Point mutations in a minibinder against a GLPGLI family protein from Chryseobacterium

The target was a GLPGLI family protein from Chryseobacterium, and the sequence used may be only one domain of it. The binder was a minibinder of 71 residues whose contacts came from an N-terminal loop and two helices. Every structure and every binding result described here was computed by a model; nothing was measured in a laboratory.

Target sequence: MKKILYSFLLFSSVTLFAQQKNPAVKFAVADNAIGTVELFNTTTIKNLMQVSKVYNNPASFPQSLQKYSSVFTKGITEYKFKNGQNPFDKMALSEINVQYNIPADNPVFIEGYEFTDTSALIYPQIRKKMEVKDYNGKKTLFIYTTE
Starting design: MPFSREVLIELIRIFLEDFRLAQREAREHMRELRRSGGDDDEYDRQRRLFRRYFRRRRRKIARFIRMLRQQ

Predicted structure:
Amino acid sequence: MKKILYSFLLFSSVTLFAQQKNPAVKFAVADNAIGTVELFNTTTIKNLMQVSKVYNNPASFPQSLQKYSSVFTKGITEYKFKNGQNPFDKMALSEINVQYNIPADNPVFIEGYEFTDTSALIYPQIRKKMEVKDYNGKKTLFIYTTE
Amino acid sequence: MPFSREVLIELIRIFLEDFRLAQREAREHMRELRRSGGDDDEYDRQRRLFRRYFRRRRRKIARFIRMLRQQ
């Protein structure tokens, strides 16, 4: 009796964390790939970067960002690399899924935000933790940008 | 002239941190794949995907280190 109840509570707690959006995360974009304000403002790295535009809501997104309108509902900051010198790699979310034997098109959560278009490119260096869990009957990748 | 010493040190640190995360996650994934009774072909395919990924990352880190040493 007690063991079954504790297992139910533990499972429910894990499910709630997997669905919880982190309001503290600040997404950013550079060279058509998703990063974070934290990565691009890293000491010394920020000297390679400049803020290009701040979009306060998806209604103002250019064509290149419109596919993220359902994710970045509070807007996003666009950065550029000075002198076109981008030292970082980019990876598609679908590419990361395949590495972990996840169907390429399964959604990926980043800080609780659901990315259903897995052709989206990210800077993999934003990852601080990853988990693979069952979500709605699908093997699903969860990425966290803070520890 | 491409990157300063300070930038290269920070890039190496950032790339090493991600490399270490990905390596830990790949090792755990490969253990679970073996434990779950996956066949040898599936195991070999997944191993090759990770090997390609880590080879690309090692090359990038090595390039930053060479640039740092040339300063």
């Amino acid at each position: 009796m007690k063991k079954i109840l504790y297992s139910f509570l533990l499972f429910s707690s894990v499910t709630l964390f997997a669905q919880q959006k982190n309001p503290a995360v600040k997404f950013a974009v550079a060279d058509n790939a998703i990063g974070t304000v934290e990565l691009f403002n890293t000491t010394t790295i920020k000297n390679l970067m400049q803020v290009s535009k701040v979009y306060n809501n998806p209604a103002s997104f250019p064509q290149s960002l419109q596919k993220y309108s359902s994710v970045f509902t509070k807007g996003i900051t666009e950065y550029k690399f000075k002198n076109g010198q981008n030292p970082f790699d980019k990876m598609a979310l679908s590419e990361i899924n395949v590495q972990y034997n996840i169907p390429a098109d399964n959604p990926v959560f980043i800080e609780g935000y659901e990315f259903t278009d897995t052709s989206a490119l990210i800077y993999p260096q934003i990852r601080k933790k990853m988990e693979v869990k069952d979500y709605n009957g699908k093997k699903t990748l969860f990425i966290y940008t803070t520890e | 002239m491409p990157f300063s010493r300070e930038v290269l040190i920070e890039l190496i640190r950032i790339f090493l941190e991600d490399f270490r995360l990905a390596q830990r996650e790949a090792r755990e994934h490969m253990r679970e794949l073996r434990r779950s009774g996956g066949d040898d072909d599936e195991y070999d395919r997944q191993r090759r995907l990770f090997r390609r990924y880590f080879r690309r990352r090692r090359r990038k880190i090595a390039r930053f280190i060479r640039m740092l040493r040339q300063q």

In the predicted complex, the starting design covered a surface of mixed character. The first helix of the binder ran over a nonpolar patch of the target, where the binder's Val7, Leu11 and Ile14 met the target's Leu39, Ile45, Leu48, Pro87 and Phe88. Further along the same helix, the binder's Glu17 and Asp18 formed salt bridges with the target's Lys128 and Arg127, and Leu21 lay against the same two target residues. The second helix supplied Phe50 and Tyr53, which sat against the target's Gln99 and Tyr100 and against Met91 and Gln99, respectively. It also supplied Arg57 and Lys60, both paired with the target's Asp89. Phe3, in the loop before the first helix, rested on the target's Leu48, Gln85 and Pro87. Each mutation below was made on the template, meaning the best design at that point, and was judged against it.

The first mutant carried His29Trp. His29 sat in the first helix of the binder, where its ring lay against the target's Tyr100. The replacement was predicted to leave binding about where it was, so the template kept His29. Trp29 still rested on Tyr100 and also reached the target's Lys139. The larger aromatic surface added a contact, but apparently not one that mattered much to the prediction.

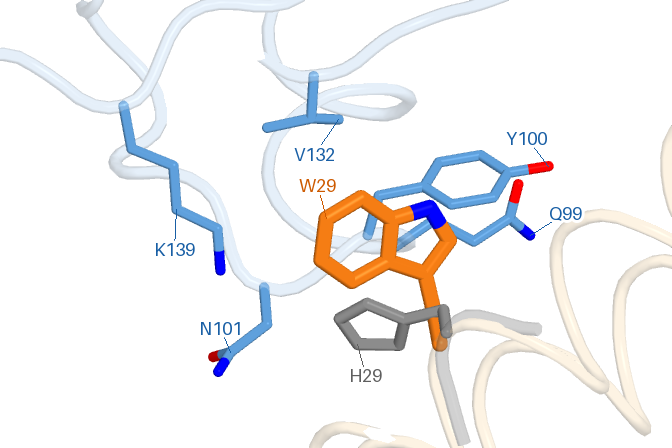
Close-up of His29Trp, with the old side chain in gray, the new one in orange and target residues including Tyr100 and Lys139 in blue. These views use one predicted model apiece and draw its polar contacts as dashes; a bond that most other predictions lack is treated as absent in the text.

Next came Val7His, near the start of the first helix. Val7 was a small nonpolar residue packed against the target's Thr44 and Leu48. The mutant was predicted to diminish binding, and Val7 was retained. His7 touched the same two target residues and even gained a hydrogen bond from its side chain to the backbone of Thr44. A likely reason for the loss is that a polar ring suits a place beside Leu48 less well than a nonpolar side chain does, and that the new hydrogen bond did not make up for it.

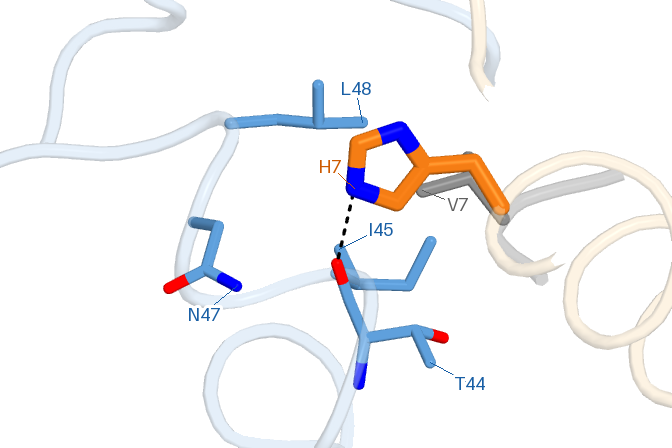
Close-up of Val7His beside the target's Thr44 and Leu48.

Phe15Tyr followed, in the middle of the first helix. Phe15 packed against the target's Phe88 and Gln125. This mutant outperformed the template in silico, and Tyr15 was carried forward. The new side chain stayed against Phe88, gave up its contact with Gln125, and formed hydrogen bonds to the backbone of the target's Pro87 and Asp89. Tyrosine keeps the aromatic ring of phenylalanine and adds a hydroxyl group, so the gain probably came from adding polar contacts without losing the ring's hold on Phe88.

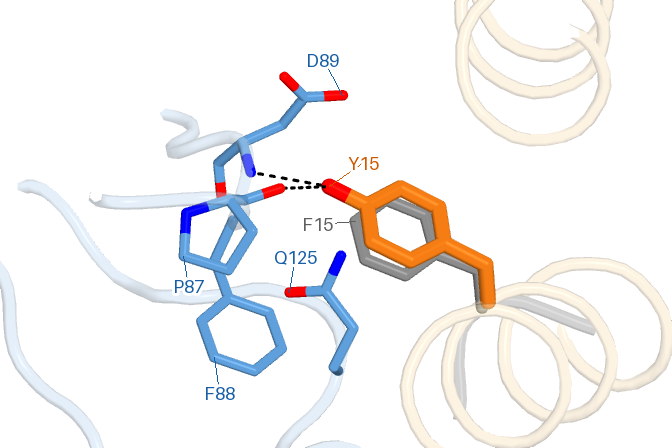
Close-up of Phe15Tyr beside the target's Pro87, Phe88 and Asp89.

With Tyr15 in the template, the same kind of exchange was made in the loop: Phe3Tyr. Phe3 lay against the target's Leu48, Gln85 and Pro87. Here the predicted binding was essentially unchanged, and Phe3 stayed. Tyr3 kept all three contacts and added a side-chain hydrogen bond to the backbone of Gln85. That bond may have been worth little at this position, perhaps because polar groups must give up water to form it.

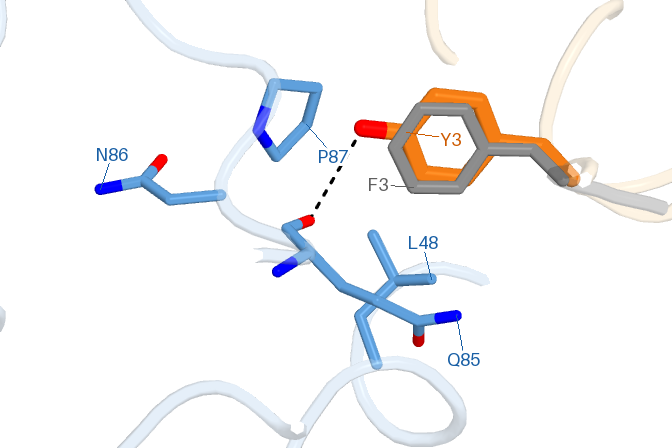
Close-up of Phe3Tyr beside the target's Leu48, Gln85 and Pro87.

Attention then moved to the second helix with Glu42Trp. Glu42, a negatively charged residue, sat against the target's Asn101. The mutant ranked level with the template in silico, and Glu42 was kept. Trp42 still lay against Asn101, and His29 of the binder now touched that residue as well. Swapping a charged side chain for a large aromatic one thus changed the contacts little, in keeping with the flat result.

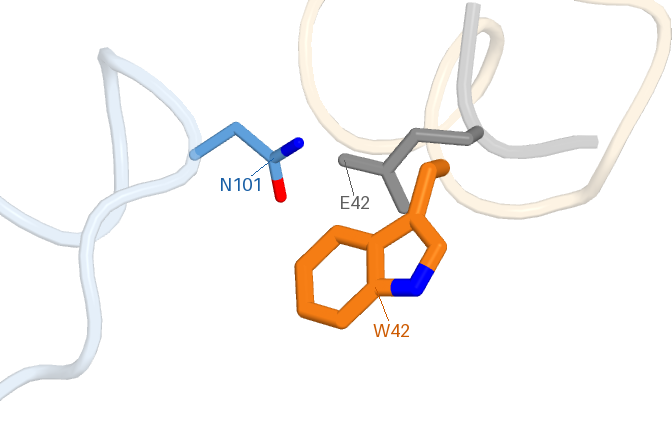
Close-up of Glu42Trp beside the target's Asn101.

Glu25Asp shortened an acidic side chain in the first helix while keeping its charge. Glu25 had rested on the target's Tyr100. No real difference in binding was predicted, and the template was left as it was. Asp25 remained against Tyr100 and also came near the target's Met130. With the charge conserved and the main contact intact, a small effect is unsurprising.

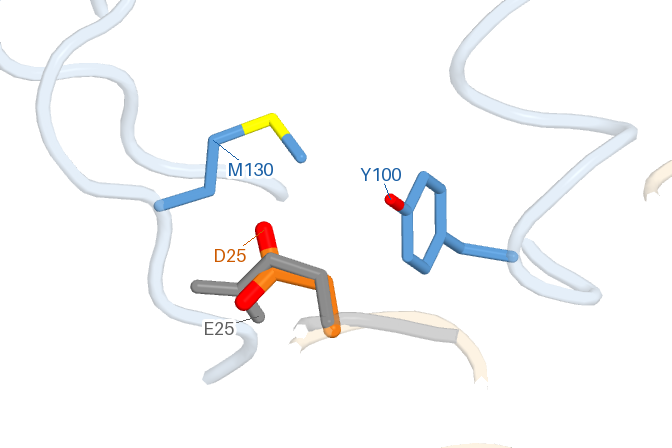
Close-up of Glu25Asp beside the target's Tyr100 and Met130.

Position 42 was then revisited with Glu42Leu. As before, the glutamate being replaced touched the target's Asn101. This mutant was predicted to boost binding, and Leu42 joined Tyr15 in the template. Yet the contacts do not explain the gain: Leu42 touched Asn101 just as Glu42 and Trp42 had. Loss of the negative charge cannot be the whole answer, since tryptophan removed it too without benefit. A nonpolar side chain of moderate size may simply fit better here, but that is a guess.

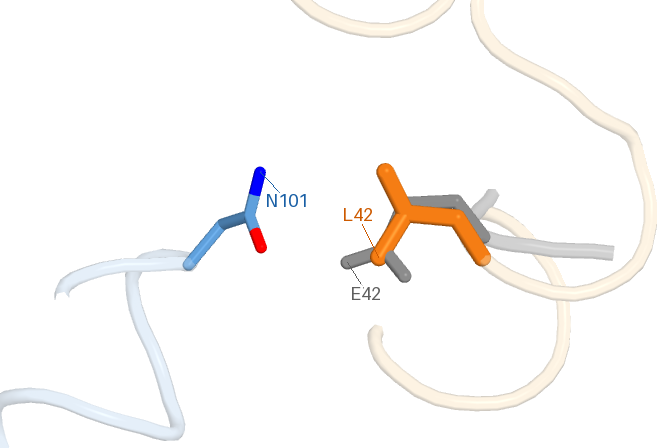
Close-up of Glu42Leu beside the target's Asn101.

Phe3Tyr was tried again, now on the template carrying both Tyr15 and Leu42. Phe3 still packed against the target's Leu48, Gln85 and Pro87. Once more the mutant neither gained nor lost appreciably in predicted binding, so Phe3 remained. Tyr3 held the same three contacts and again formed its hydrogen bond to the backbone of Gln85. The change at position 42 had not altered how this exchange was judged.

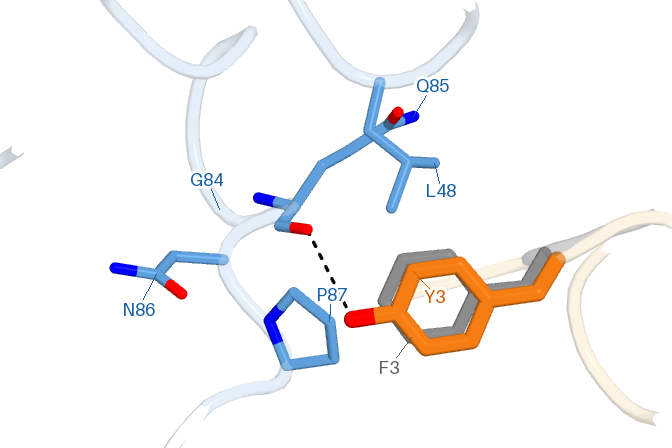
Close-up of Phe3Tyr on the template with Leu42, beside the target's Leu48, Gln85 and Pro87.

Pro2Gln altered the neighboring loop residue. Pro2 had no steady contact with the target. The mutant was predicted to bind about as well as the template, which was not changed. Gln2 came only marginally within reach of the target's Gln85. A side chain with so little to touch would be expected to have little influence.

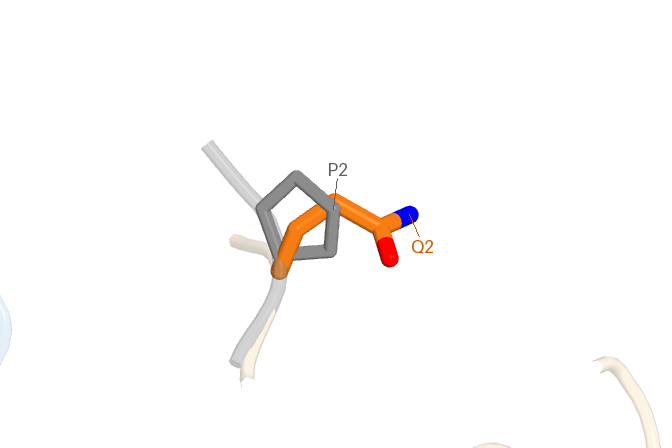
Close-up of Pro2Gln in the binder's N-terminal loop, where no target residue lies close enough to be drawn.

Leu49Ile exchanged one nonpolar residue for another of the same size but different branching, in the second helix. Leu49 packed against the target's Val98 and Gln99. In silico the two versions were nearly equal, and Leu49 was retained. Ile49 kept its contact with Gln99 but no longer touched Val98. The similar nonpolar character of the two side chains may account for the tolerance.

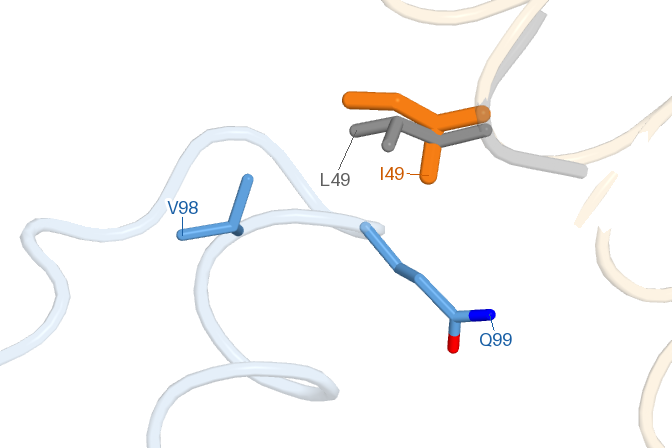
Close-up of Leu49Ile beside the target's Val98 and Gln99.

Leu21Trp put a much larger side chain in the first helix, where Leu21 lay against the target's Arg127 and Lys128. Despite the added bulk, predicted binding hardly moved, and the template kept leucine. Trp21 touched Arg127, Lys128, Lys129 and Met130, and made a hydrogen bond to the backbone of Lys128. Why so many additional contacts brought no predicted gain is not clear from the contacts themselves.

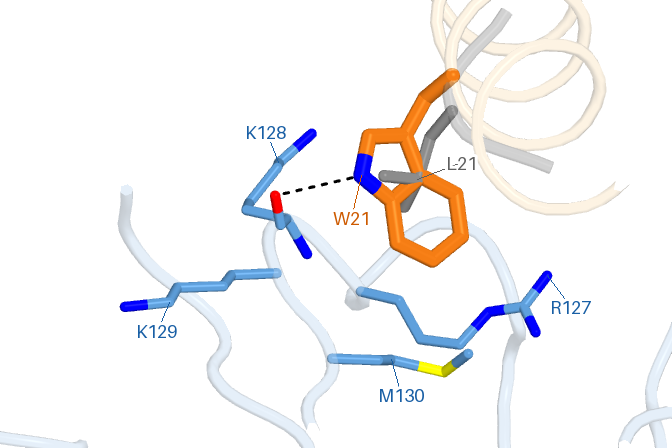
Close-up of Leu21Trp beside the target's Arg127, Lys128, Lys129 and Met130.

Glu10Arg reversed a charge in the first helix. Glu10 rested on the target's Thr44 and Ile45, neither of which is charged. The mutant performed on a par with the template in silico, and Glu10 stayed. Arg10 kept its contact with Ile45 and lost the one with Thr44. With no charged partner among its contacts, the sign of the charge at position 10 seems to have mattered little.

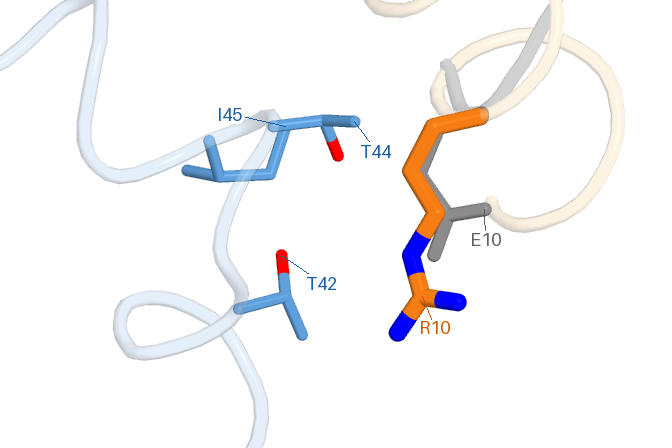
Close-up of Glu10Arg beside the target's Thr44 and Ile45.

Leu11Phe enlarged a nonpolar residue at the center of the patch, where Leu11 packed against the target's Ile45, Pro87 and Phe88. This mutant underperformed the template in silico, and Leu11 was kept. Phe11 held those contacts and added Leu48, but the binder's Phe3 and Phe64 both lost their contact with Pro87. The bulkier ring probably crowded its neighbors, costing more than it added.

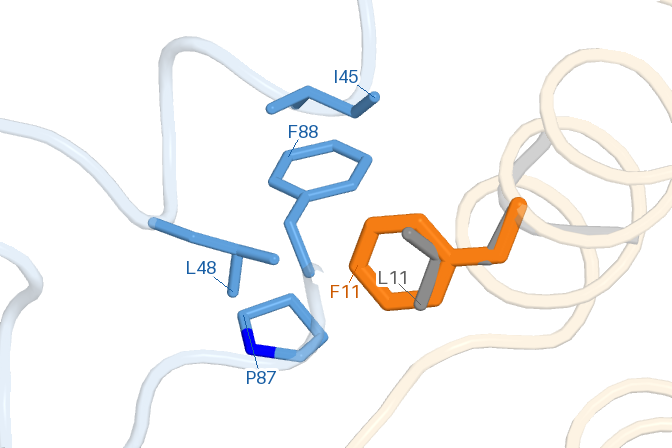
Close-up of Leu11Phe beside the target's Ile45, Leu48, Pro87 and Phe88.

Gln46Met replaced a polar residue in the second helix with a nonpolar one of similar length. Gln46 packed against the target's Asn101, and its side chain formed hydrogen bonds to the backbone of Val98 and Asn101. The mutant was predicted to weaken binding, and Gln46 remained. Met46 still touched Asn101, but both hydrogen bonds were gone. Their loss is the likeliest reason, since methionine cannot replace them.

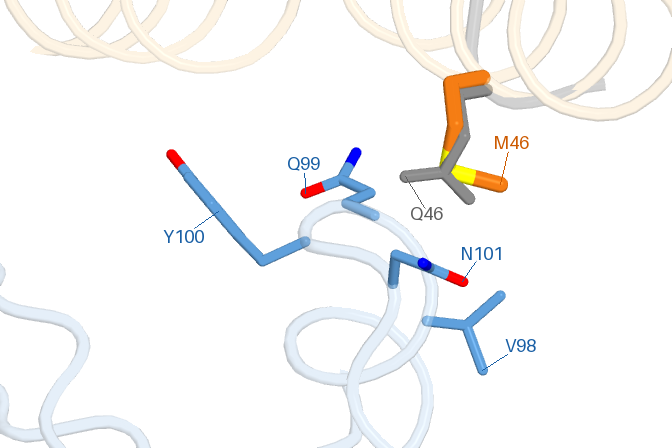
Close-up of Gln46Met beside the target's Val98 and Asn101.

Phe3Trp tested a larger ring in the loop, where Phe3 met the target's Leu48, Gln85 and Pro87. The prediction put it level with the template, which still kept Phe3. Trp3 touched the same three residues, while Phe64 of the binder lost its contact with Pro87. As with tyrosine, an aromatic ring at this position preserved the local contacts.

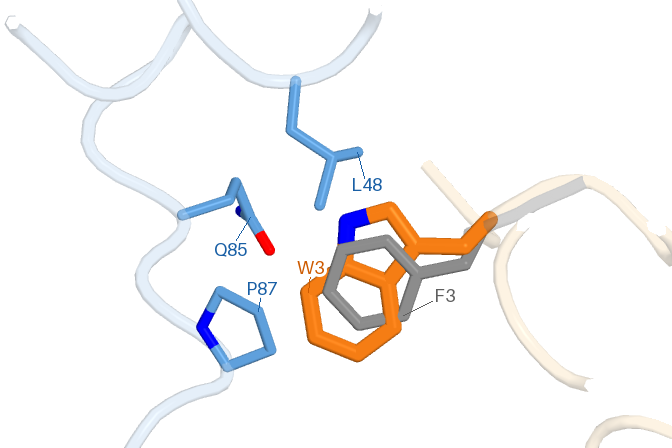
Close-up of Phe3Trp beside the target's Leu48, Gln85 and Pro87.

Leu21Glu placed a negative charge next to the target's basic residues. Leu21 had packed against Arg127 and Lys128. On charge alone the exchange looks attractive, but it was predicted to diminish binding, and Leu21 stayed. Glu21 made only faint contact with Lys128 and Lys129, with no salt bridge. The loss of nonpolar packing probably outweighed any general attraction between opposite charges.

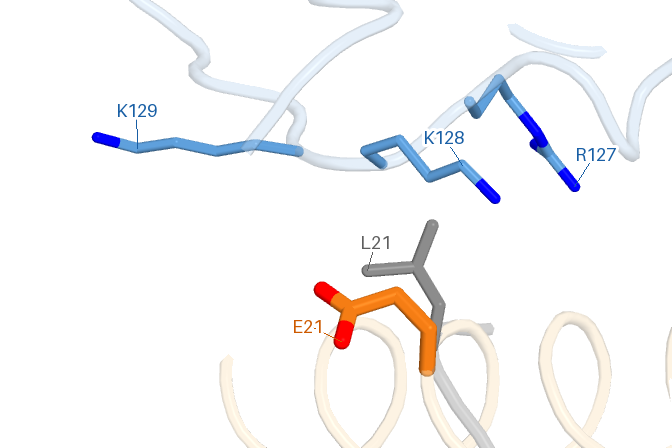
Close-up of Leu21Glu beside the target's Arg127, Lys128 and Lys129.

The last mutant, Gln46Ser, kept a polar group at position 46 but shortened the side chain. Gln46 was still hydrogen-bonded to the backbone of the target's Val98 and Asn101. Predicted binding was about the same, so the template stood. Ser46 formed hydrogen bonds to the backbone of Gln99 and to Asn101. Together with the methionine result, this suggests that hydrogen bonding matters more here than the length of the side chain.

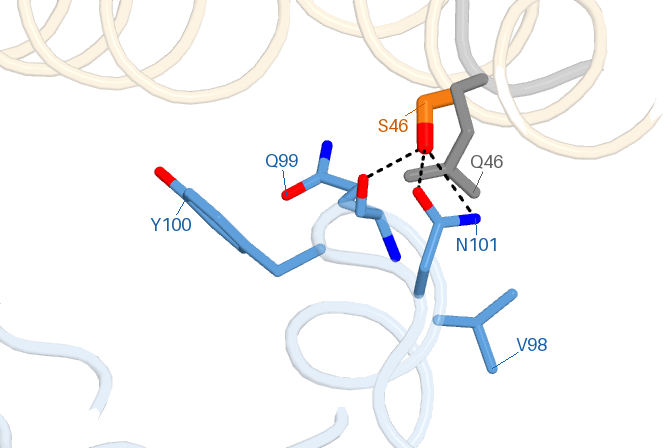
Close-up of Gln46Ser beside the target's Val98, Gln99 and Asn101.

The best design overall was therefore the starting sequence with Phe15Tyr and Glu42Leu, and it was predicted to bind better than the start.

Final design: MPFSREVLIELIRIYLEDFRLAQREAREHMRELRRSGGDDDLYDRQRRLFRRYFRRRRRKIARFIRMLRQQ

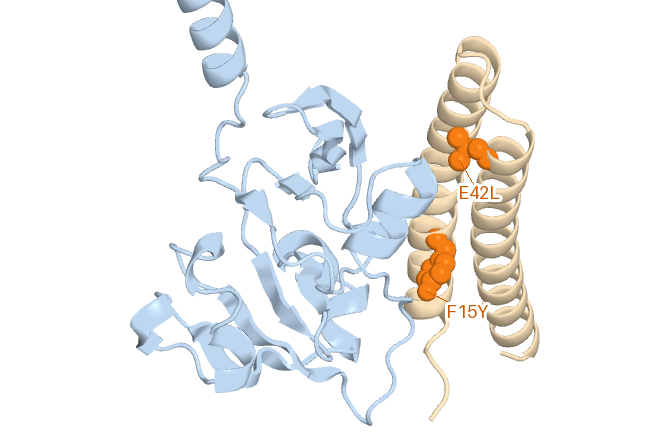
The whole final complex, with the target in pale blue, the binder in pale orange and the side chains that differ from the start, Tyr15 and Leu42, as orange spheres.

Taken together, the predictions favor a binder that matches this target's mixed surface patch by patch. Against the target's Ile45, Leu48, Pro87 and Phe88, they favor nonpolar side chains of modest size: valine at position 7 over histidine, and leucine at position 11 over phenylalanine. Position 3 accepted any of the three aromatic residues tried. At position 15, a tyrosine that rests on Phe88 and hydrogen-bonds to the backbone nearby was preferred to phenylalanine. Beside Arg127 and Lys128, position 21 wants nonpolar packing, from leucine or tryptophan, rather than another acid. Position 46 wants a side chain able to hydrogen-bond around Val98 to Asn101, and glutamine and serine both served. Leucine was favored at position 42, for reasons the contacts leave open. Positions 2, 10, 25, 29 and 49 tolerated the single change tried at each. The salt bridges from the binder's Glu17, Asp18, Arg57 and Lys60 persisted in the final design, and their charges suit the target's Lys128, Arg127 and Asp89, but no mutation tested them. What to avoid, on these predictions, is a polar ring beside Leu48, extra bulk at position 11, and the loss of hydrogen bonding at position 46. A new contact or hydrogen bond was no guarantee of a better prediction.